# Fitting a minibinder to a bacterial DUF971 protein

How can one small protein satisfy both polar backbone groups and greasy side chains on a surface of strands, loops and a short helix? Binding strips water from both, so the former need new hydrogen-bond partners and the latter a close fit. The target here is a bacterial DUF971 domain-containing protein, and the binder has 82 residues.

Target: MSSSSPKVIHRKDPARIAIDWDDGHSTSYTAAELRRLCPCANCVSETTGRRMLDPSSVSDDLEQQDLRLVGNYAIALRFSDGHETGIFPFPYLRKNDPQGT

Starting binder: GNNPNVFDMSKPIMGEKALRDLRWVLDQRAKGKKTKRMFRMIKEMMDRDEDRILRKIKDKKLKREYREVKRLFDETEKRINQ

Folding the sequences together gives this model.
């Protein structure tokens, strides 16, 4: 069994992260897009799975800070609004690509 | 300003830095941070690559640390499912 894994991750500027996947697909996110996708329980109800964060509350000028790799499994981000519980597993990033999978 | 970084993921290594990062995740869970969903996703990925990782680690100390971190993830998941 195989699944798509990141091949290269590009931190192109404070506002944008791009991932080239091993199957040839490429995904790009702004920091604001990632903040709106944050899967932590402050942002997504653990009971219903619905997103509780109001997306309009996230500035389009948001910057990502302190990008960290969590092994080969995820990236962890701190955002310029002070949000620091952003852990983004790679399957989650692939699944939520706004241009499809 | 612009500060582009490139992370080459084609040669993943379970080393001291990766294990430190995984322990950080465990610490966030222990502090009651709302990371349950992300924790489960990472745990699932660790389950899937465990045999491969164990075959690749040559350093005995590092292999022991990996096993301990994996055990802690397993125990933490059991508490989440209660």
């Amino acid at each position: 069994m195989s699944s798509s894994s990141p091949k290269v991750i590009h931190r192109k500027d404070p506002a944008r992260i791009a991932i080239d996947w091993d199957d040839g697909h490429s995904t790009s996110y702004t920091a604001a897009e990632l903040r709106r996708l944050c899967p932590c329980a402050n942002c997504v109800s653990e009971t219903t799975g619905r997103r509780m964060l109001d997306p309009s509350s996230v500035s389009d000028d948001l910057e990502q800070q302190d990008l960290r790799l969590v092994g080969n499994y995820a990236i962890a981000l701190r955002f310029s609004d002070g949000h620091e519980t952003g852990i983004f597993p790679f399957p989650y990033l692939r699944k939520n690509d706004p241009q499809g999978t | 300003g612009n500060n582009p970084n490139v992370f080459d993921m084609s040669k993943p290594i379970m080393g001291e830095k990766a294990l430190r990062d995984l322990r950080w995740v465990l610490d966030q869970r222990a502090k009651g941070k709302k990371t349950k969903r992300m924790f489960r996703m990472i745990k699932e990925m660790m389950d899937r690559d465990e045999d491969r990782i164990l075959r690749k680690i040559k350093d005995k100390k590092l292999k022991r640390e990996y096993r301990e971190v994996k055990r802690l993830f397993d125990e933490t998941e059991k508490r989440i499912n209660q």

All structures and outcomes are computed predictions, untested by experiment. Each design makes substitutions in the current lead, initially the starting binder, and is compared with it.

## Design 1

Claim: M9S with D21Y is predicted to bind better than the current lead. Agree or disagree?

Prediction: Disagree; it binds far worse, with no reliable pose. In the lead, loop residue M9 nestles against target P6, K7, I9, L69 and F90, while D21, in the first helix, forms a salt bridge with target R68. Serine offers little nonpolar surface and tyrosine has no charge, so either could be responsible.

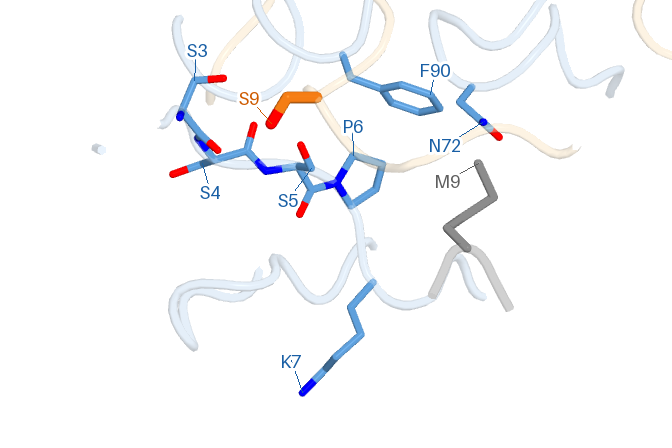
M9S on the earlier pose near target P6, K7 and F90, with the old side chain gray, the new one orange and target residues blue. Dashes in these pictures mark polar contacts in a single prediction; the text counts only contacts that most of the models share.

## Design 2

With A18Q and T35L, is the binder predicted to hold the target as well as before?

Prediction: Yes, and even better. In the first helix, Q18 rests against target G71, which alanine only grazes. Loop residue T35 has no lasting partner, whereas L35 reaches target T85 and I87, plausibly burying more nonpolar surface. New backbone hydrogen bonds also join binder S10 to target K7 and binder I13 to target N72. Both substitutions enter the lead.

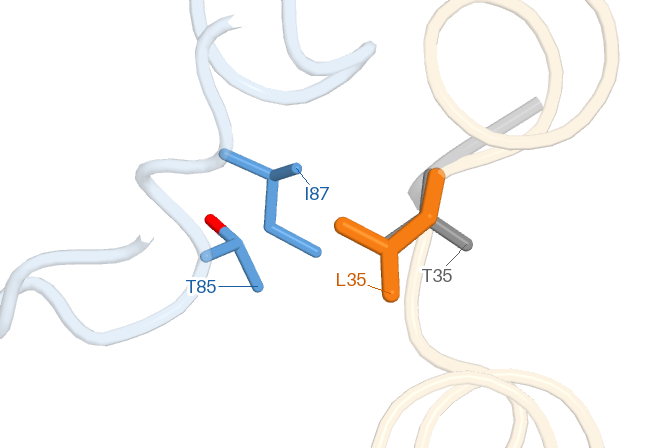
T35L beside target T85 and I87.

## Design 3

True or false: F7H with K17Y would boost predicted affinity.

Prediction: False; affinity goes down. Strand residue F7 lies against target I9, R11, L67 and L69. Histidine keeps the backbone hydrogen bond to I9 but packs only against the leucines, suggesting that a smaller, polar ring covers this patch poorly. In the first helix, Y17 loses lysine's faint touch on target L69.

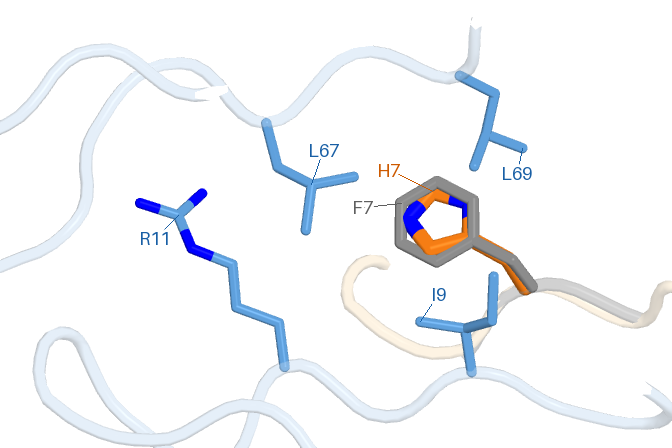
F7H among target I9, R11, L67 and L69.

## Design 4

Does the variant with M9S, P12Y and K33L lose predicted affinity?

Prediction: Yes, affinity is lost, and the pose shifts. Among these loop residues, S9 hydrogen-bonds to the target backbone but gives up methionine's packing. L33 trades a salt bridge with target E84 for a backbone bond to target A41. Y12 adds target L69 and G71 to proline's N72 contact, apparently too little compensation.

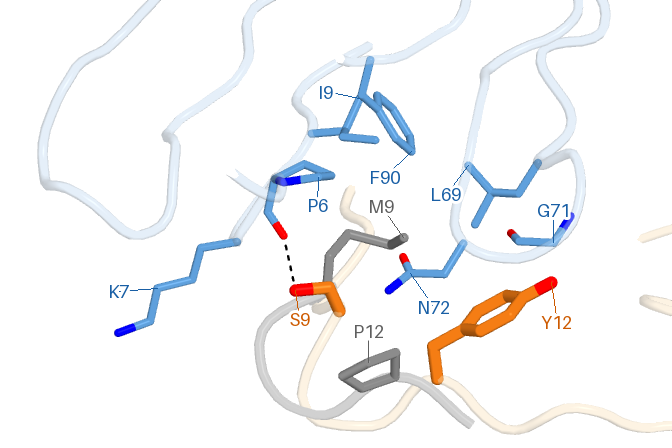
M9S and P12Y near target P6, K7, L69, G71 and N72.

## Design 5

Going by the predictions, should M9L, M14D and R37I enter affinity maturation together?

Prediction: No; they seem to undermine binding. L9 preserves most of methionine's contacts, but D14 abandons the loop's packing against target Y73. In the second helix, I37 touches target P39 but lacks arginine's hydrogen bond to its backbone. These losses may matter more than the conservative change at position 9.

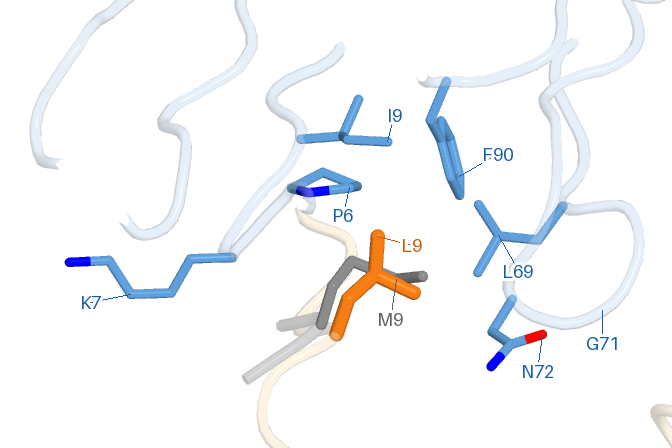
M9L near target P6, I9, L69 and F90.

## Design 6

Would I13L with L35N be expected to bind less well than the current lead?

Prediction: Yes, less well. L13 loses the loop's backbone hydrogen bond to target N72. N35 exchanges leucine's packing on target T85 and I87 for hydrogen bonds to target A41 and E46. Such bonds must compete with water, so they may not repay the lost nonpolar contact.

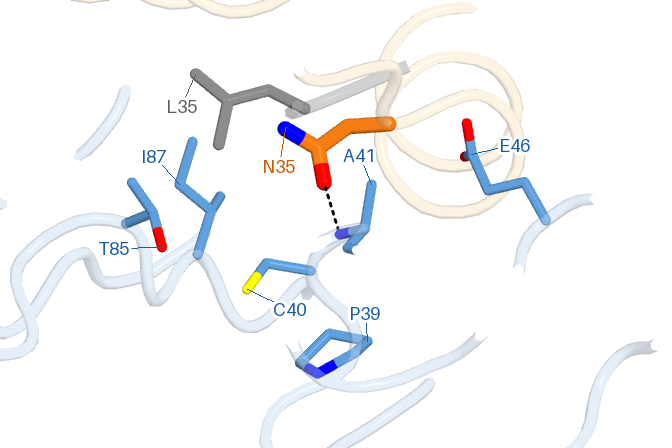
L35N near target A41, E46, T85 and I87.

## Design 7

Claim: F7S with L22I makes a better predicted binder. Agree or disagree?

Prediction: Disagree; it binds worse. S7 still pairs with target I9 but cannot reach target R11, L67 or L69. In the first helix, I22 keeps leucine's contacts with target V70 and Y73 and adds G71, leaving the missing ring as the likelier cause.

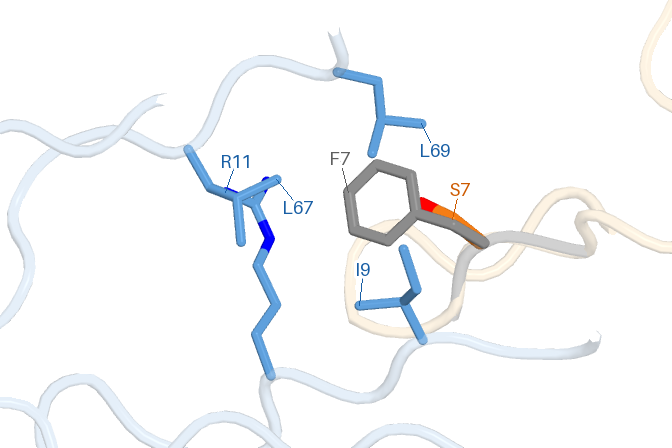
F7S facing target I9, R11, L67 and L69.

## Design 8

Does the modelled F7T and M14L variant hold on as well as the current lead?

Prediction: No, it holds on far less well. T7 retains only the backbone bond to target I9, again suggesting that strand pairing needs side-chain support. L14 loses contact with target Y73, and the hydrogen bond from binder D49 to that tyrosine also disappears.

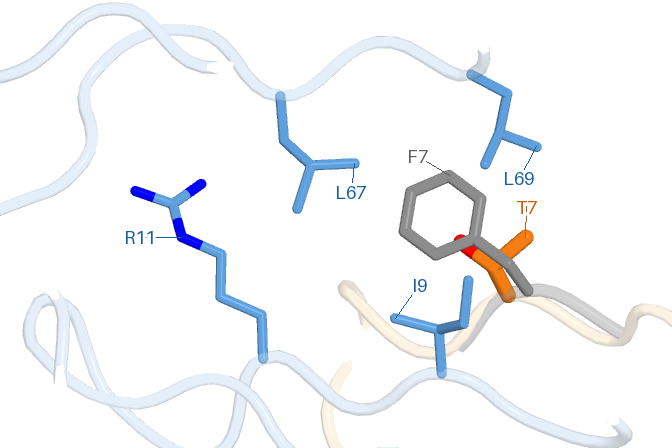
F7T opposite target I9, R11, L67 and L69.

## Design 9

True or false: D21S with Y66F would raise computed affinity.

Prediction: True, affinity goes up. D21 in the lead rests against target L69 and V70. Serine keeps the V70 contact and hydrogen-bonds to the backbone of target G71, perhaps suiting this spot better than a carboxylate. Position 66, in the third helix, has no lasting target contact either way, though an indirect effect is possible. Both substitutions join the lead.

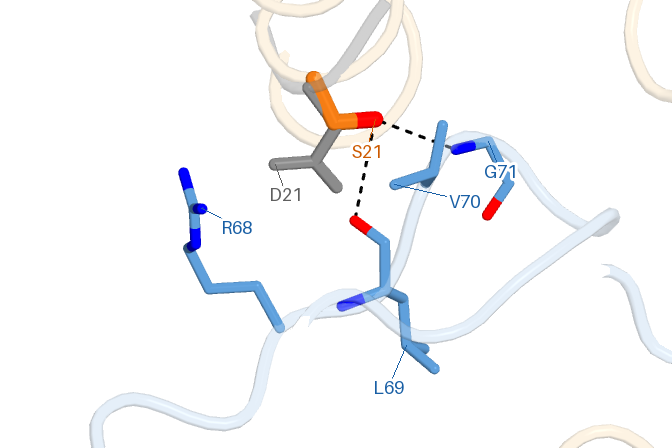
D21S beside target L69, V70 and G71.

## Design 10

Do M9F and K34R together cost the binder predicted affinity?

Prediction: No, affinity is roughly preserved. F9 keeps all of methionine's partners except target N72, so an aromatic ring appears acceptable here. Loop residue R34 maintains lysine's contacts with target A41 and N42 and adds a hydrogen bond to N42. With no clear gain, the current lead stays.

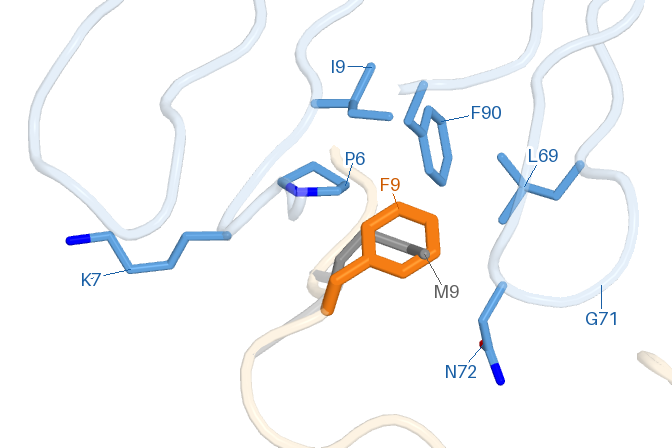
M9F among target P6, K7, I9, L69 and F90.

## Design 11

Do the predictions support taking S10K, S21H and M41I into affinity maturation?

Prediction: No; together they seem to undermine binding severely, and no dependable pose emerges. In the lead, loop residue S10 bonds to the backbone of target K7, S21 to that of target G71, and second-helix M41 lies against target P89 and Y92. Without a pose, the cause remains open.

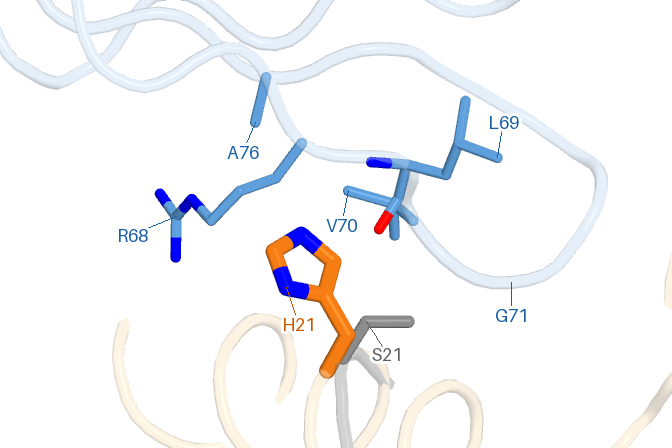
S21H overlaid on the earlier pose near target R68, L69, V70 and G71.

## Design 12

Is M9K with M45L expected to bind less well than the current lead?

Prediction: Yes, less well. K9 merely brushes target K7, and the backbone bonds from binder N5 and F7 to target R11 and I9 vanish. A charge probably sits badly in this nonpolar patch. In the second helix, L45 keeps methionine's contacts with target Y73 and P91.

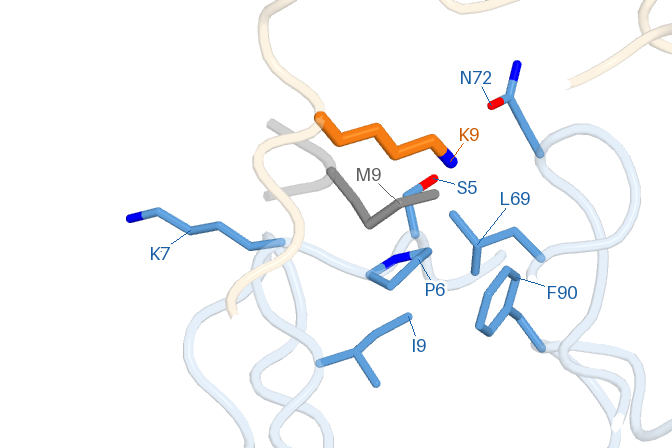
M9K near target P6, K7, I9, L69 and F90.

## Design 13

Claim: S21V with M46Y improves predicted binding. Agree or disagree?

Prediction: Disagree; it binds far worse. V21 touches target V70 and G71 but has no hydroxyl to bond with the G71 backbone. Second-helix Y46 meets target Y73, as methionine does. Binder S10, P12 and M14 lose contacts too, so the disturbance seems to spread into that loop.

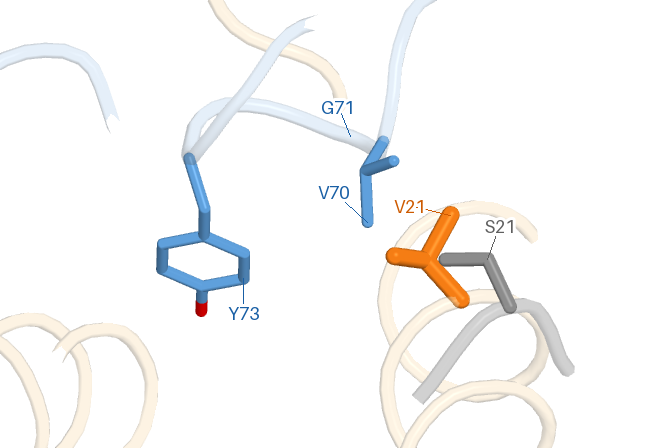
S21V near target V70, G71 and Y73, with the old binder laid onto the new pose.

## Design 14

With M38L and R48F, is the binder's predicted hold as good as before?

Prediction: No, it holds on less well. Both positions are in the second helix. M38 spans target P39, C40, I87 and P89, whereas the shorter leucine reaches only the prolines. Binder K33 also loses its salt bridge with target E84. Neither R48 nor F48 engages the target steadily.

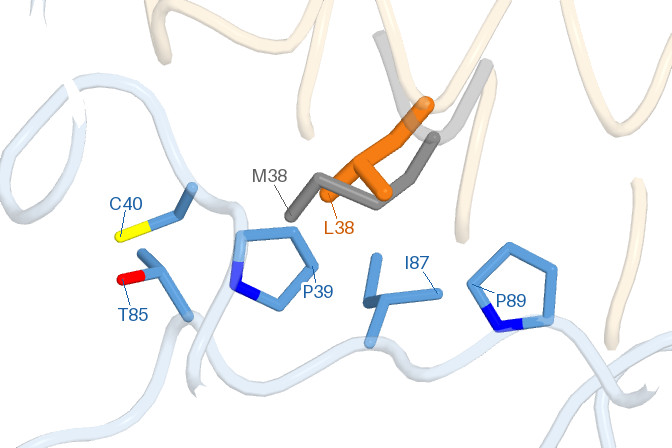
M38L among target P39, C40, I87 and P89.

## Design 15

True or false: I13D with M14V would boost modelled affinity.

Prediction: False; affinity falls. D13 preserves the backbone bond to target N72, but V14 only skims that residue and leaves target Y73. Aspartate, leucine and valine at position 14 all miss this ring, suggesting that methionine's reach matters, although none is tested alone.

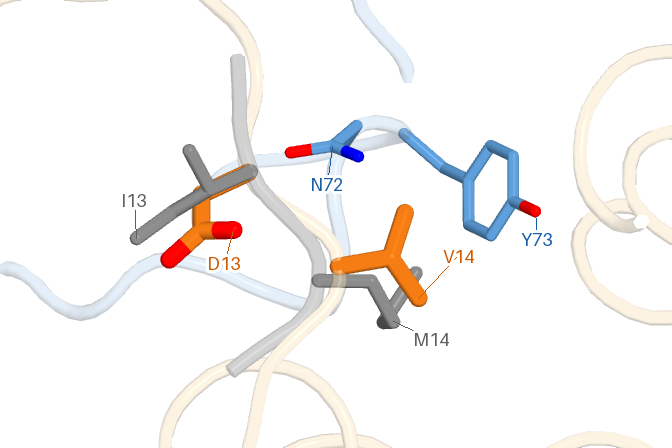
M14V and I13D beside target N72 and Y73.

## Design 16

Does combining W24Q, I42T and M46H lower predicted affinity?

Prediction: Yes, sharply, and the model finds no convincing pose. In the lead, first-helix W24 covers target R68, A76 and I87. Second-helix I42 and M46 flank target Y73, with I42 also touching target A74. Making all three more polar probably removes too much hydrophobic packing.

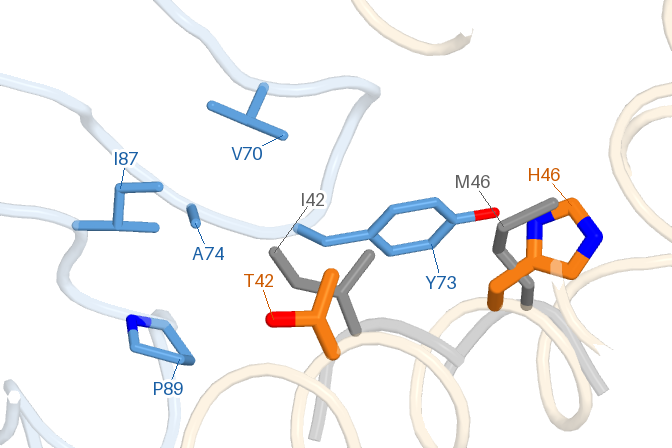
I42T and M46H placed on the earlier pose near target Y73 and A74.

## Design 17

On predicted binding, should M9L with S21Y go into affinity maturation?

Prediction: No; the pair seems to damage binding badly, leaving no trustworthy pose. L9 packs much like methionine in design 5, whereas Y21 also accompanies a lost pose in design 1. Tyrosine may be too large for the space serine occupies beside target V70 and G71.

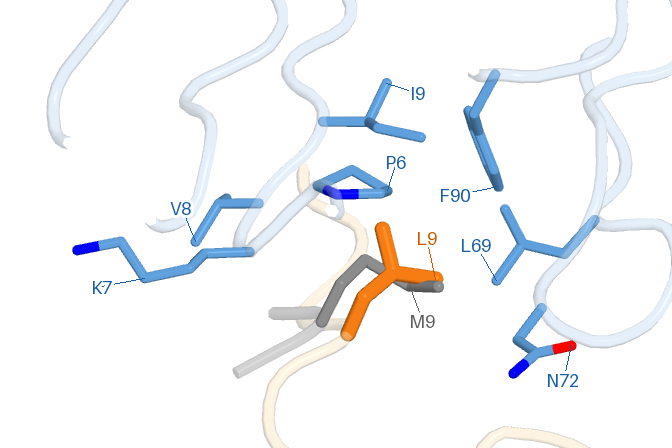
M9L beside target P6, K7, I9, L69 and F90.

## Design 18

Would S10K, S21H and K34L together be predicted to bind less well than the current lead?

Prediction: No, they would bind better, and all three are carried forward. K10 packs against target K7 in place of serine's backbone bond. H21 leans on target R68 and bonds to the backbone of target L69 instead of G71. L34 moves from target A41 and N42 to nonpolar I87, and binder R29 gains a salt bridge with target E46. Design 11 shares S10K and S21H, so the contrast points to harm from M41I, help from K34L, or both.

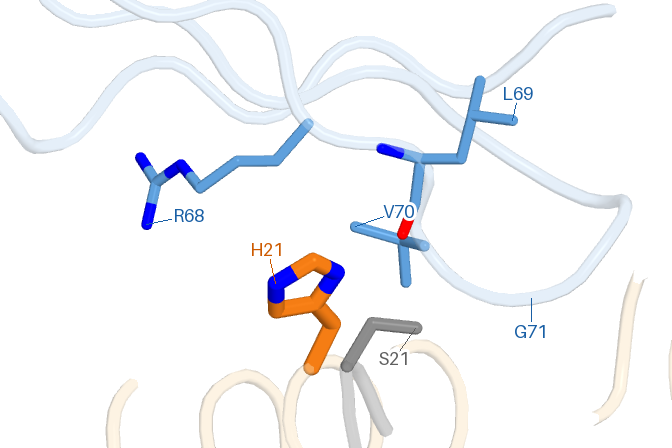
S21H beside target R68, L69, V70 and G71.

## Design 19

Claim: K33E with F66M is predicted to outperform the current lead. Agree or disagree?

Prediction: Disagree; it binds far worse, without a credible pose. K33 in the lead bonds to target A41 through its backbone, and F66 has no lasting target contact, so contacts alone explain little. Glutamate might repel nearby target E46, or losing the ring might unsettle the binder's fold.

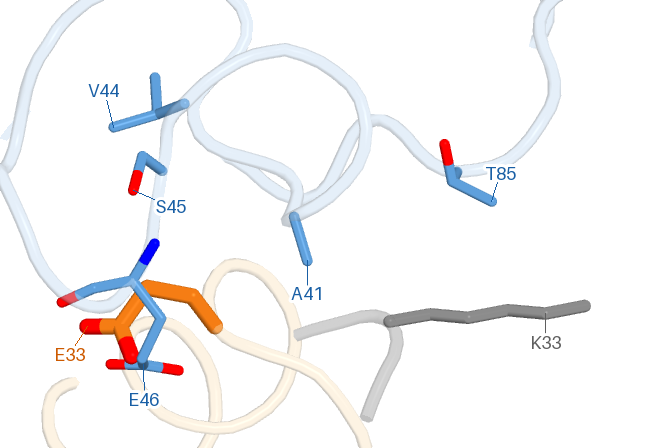
K33E set on the earlier pose near target A41, V44 and E46.

## What the target wants

Design 18 is the best overall, with a confidently modelled interface and far better predicted binding than the start. It carries A18Q, T35L, D21S and Y66F forward, then adds S10K and K34L and replaces S21 with histidine.

Final binder: GNNPNVFDMKKPIMGEKQLRHLRWVLDQRAKGKLLKRMFRMIKEMMDRDEDRILRKIKDKKLKREFREVKRLFDETEKRINQ

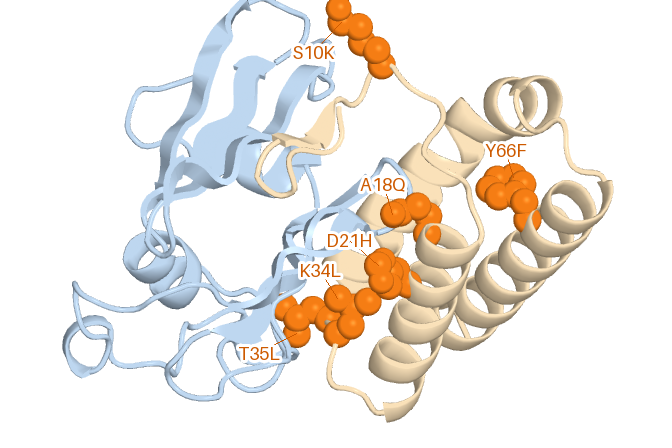
The final complex, with the target pale blue, the binder pale orange and side chains that differ from the start as orange spheres.

The predictions favor backbone pairing from binder N5, F7 and M9 to target R11, I9 and K7, supported by phenylalanine at position 7 and a large nonpolar residue at 9. They favor hydrophobic cover for target Y73 from binder M14, L22, I42, M45 and M46, for target I87 from binder W24 and L34, and for target P39 and P89 from binder M38. Leucine suits position 35, where it ends up against target P39, C40 and V44.

Polar groups appear useful where they find partners: binder Q18 with the target G71 backbone, serine or histidine at 21 with the backbone near target V70, and binder R29 with target E46.

The predictions discourage polar residues at 7 and 9, shorter replacements for M14 and M38, tyrosine or valine at 21, and possibly glutamate at 33. Because every design changes several residues, these single-position preferences remain inferences.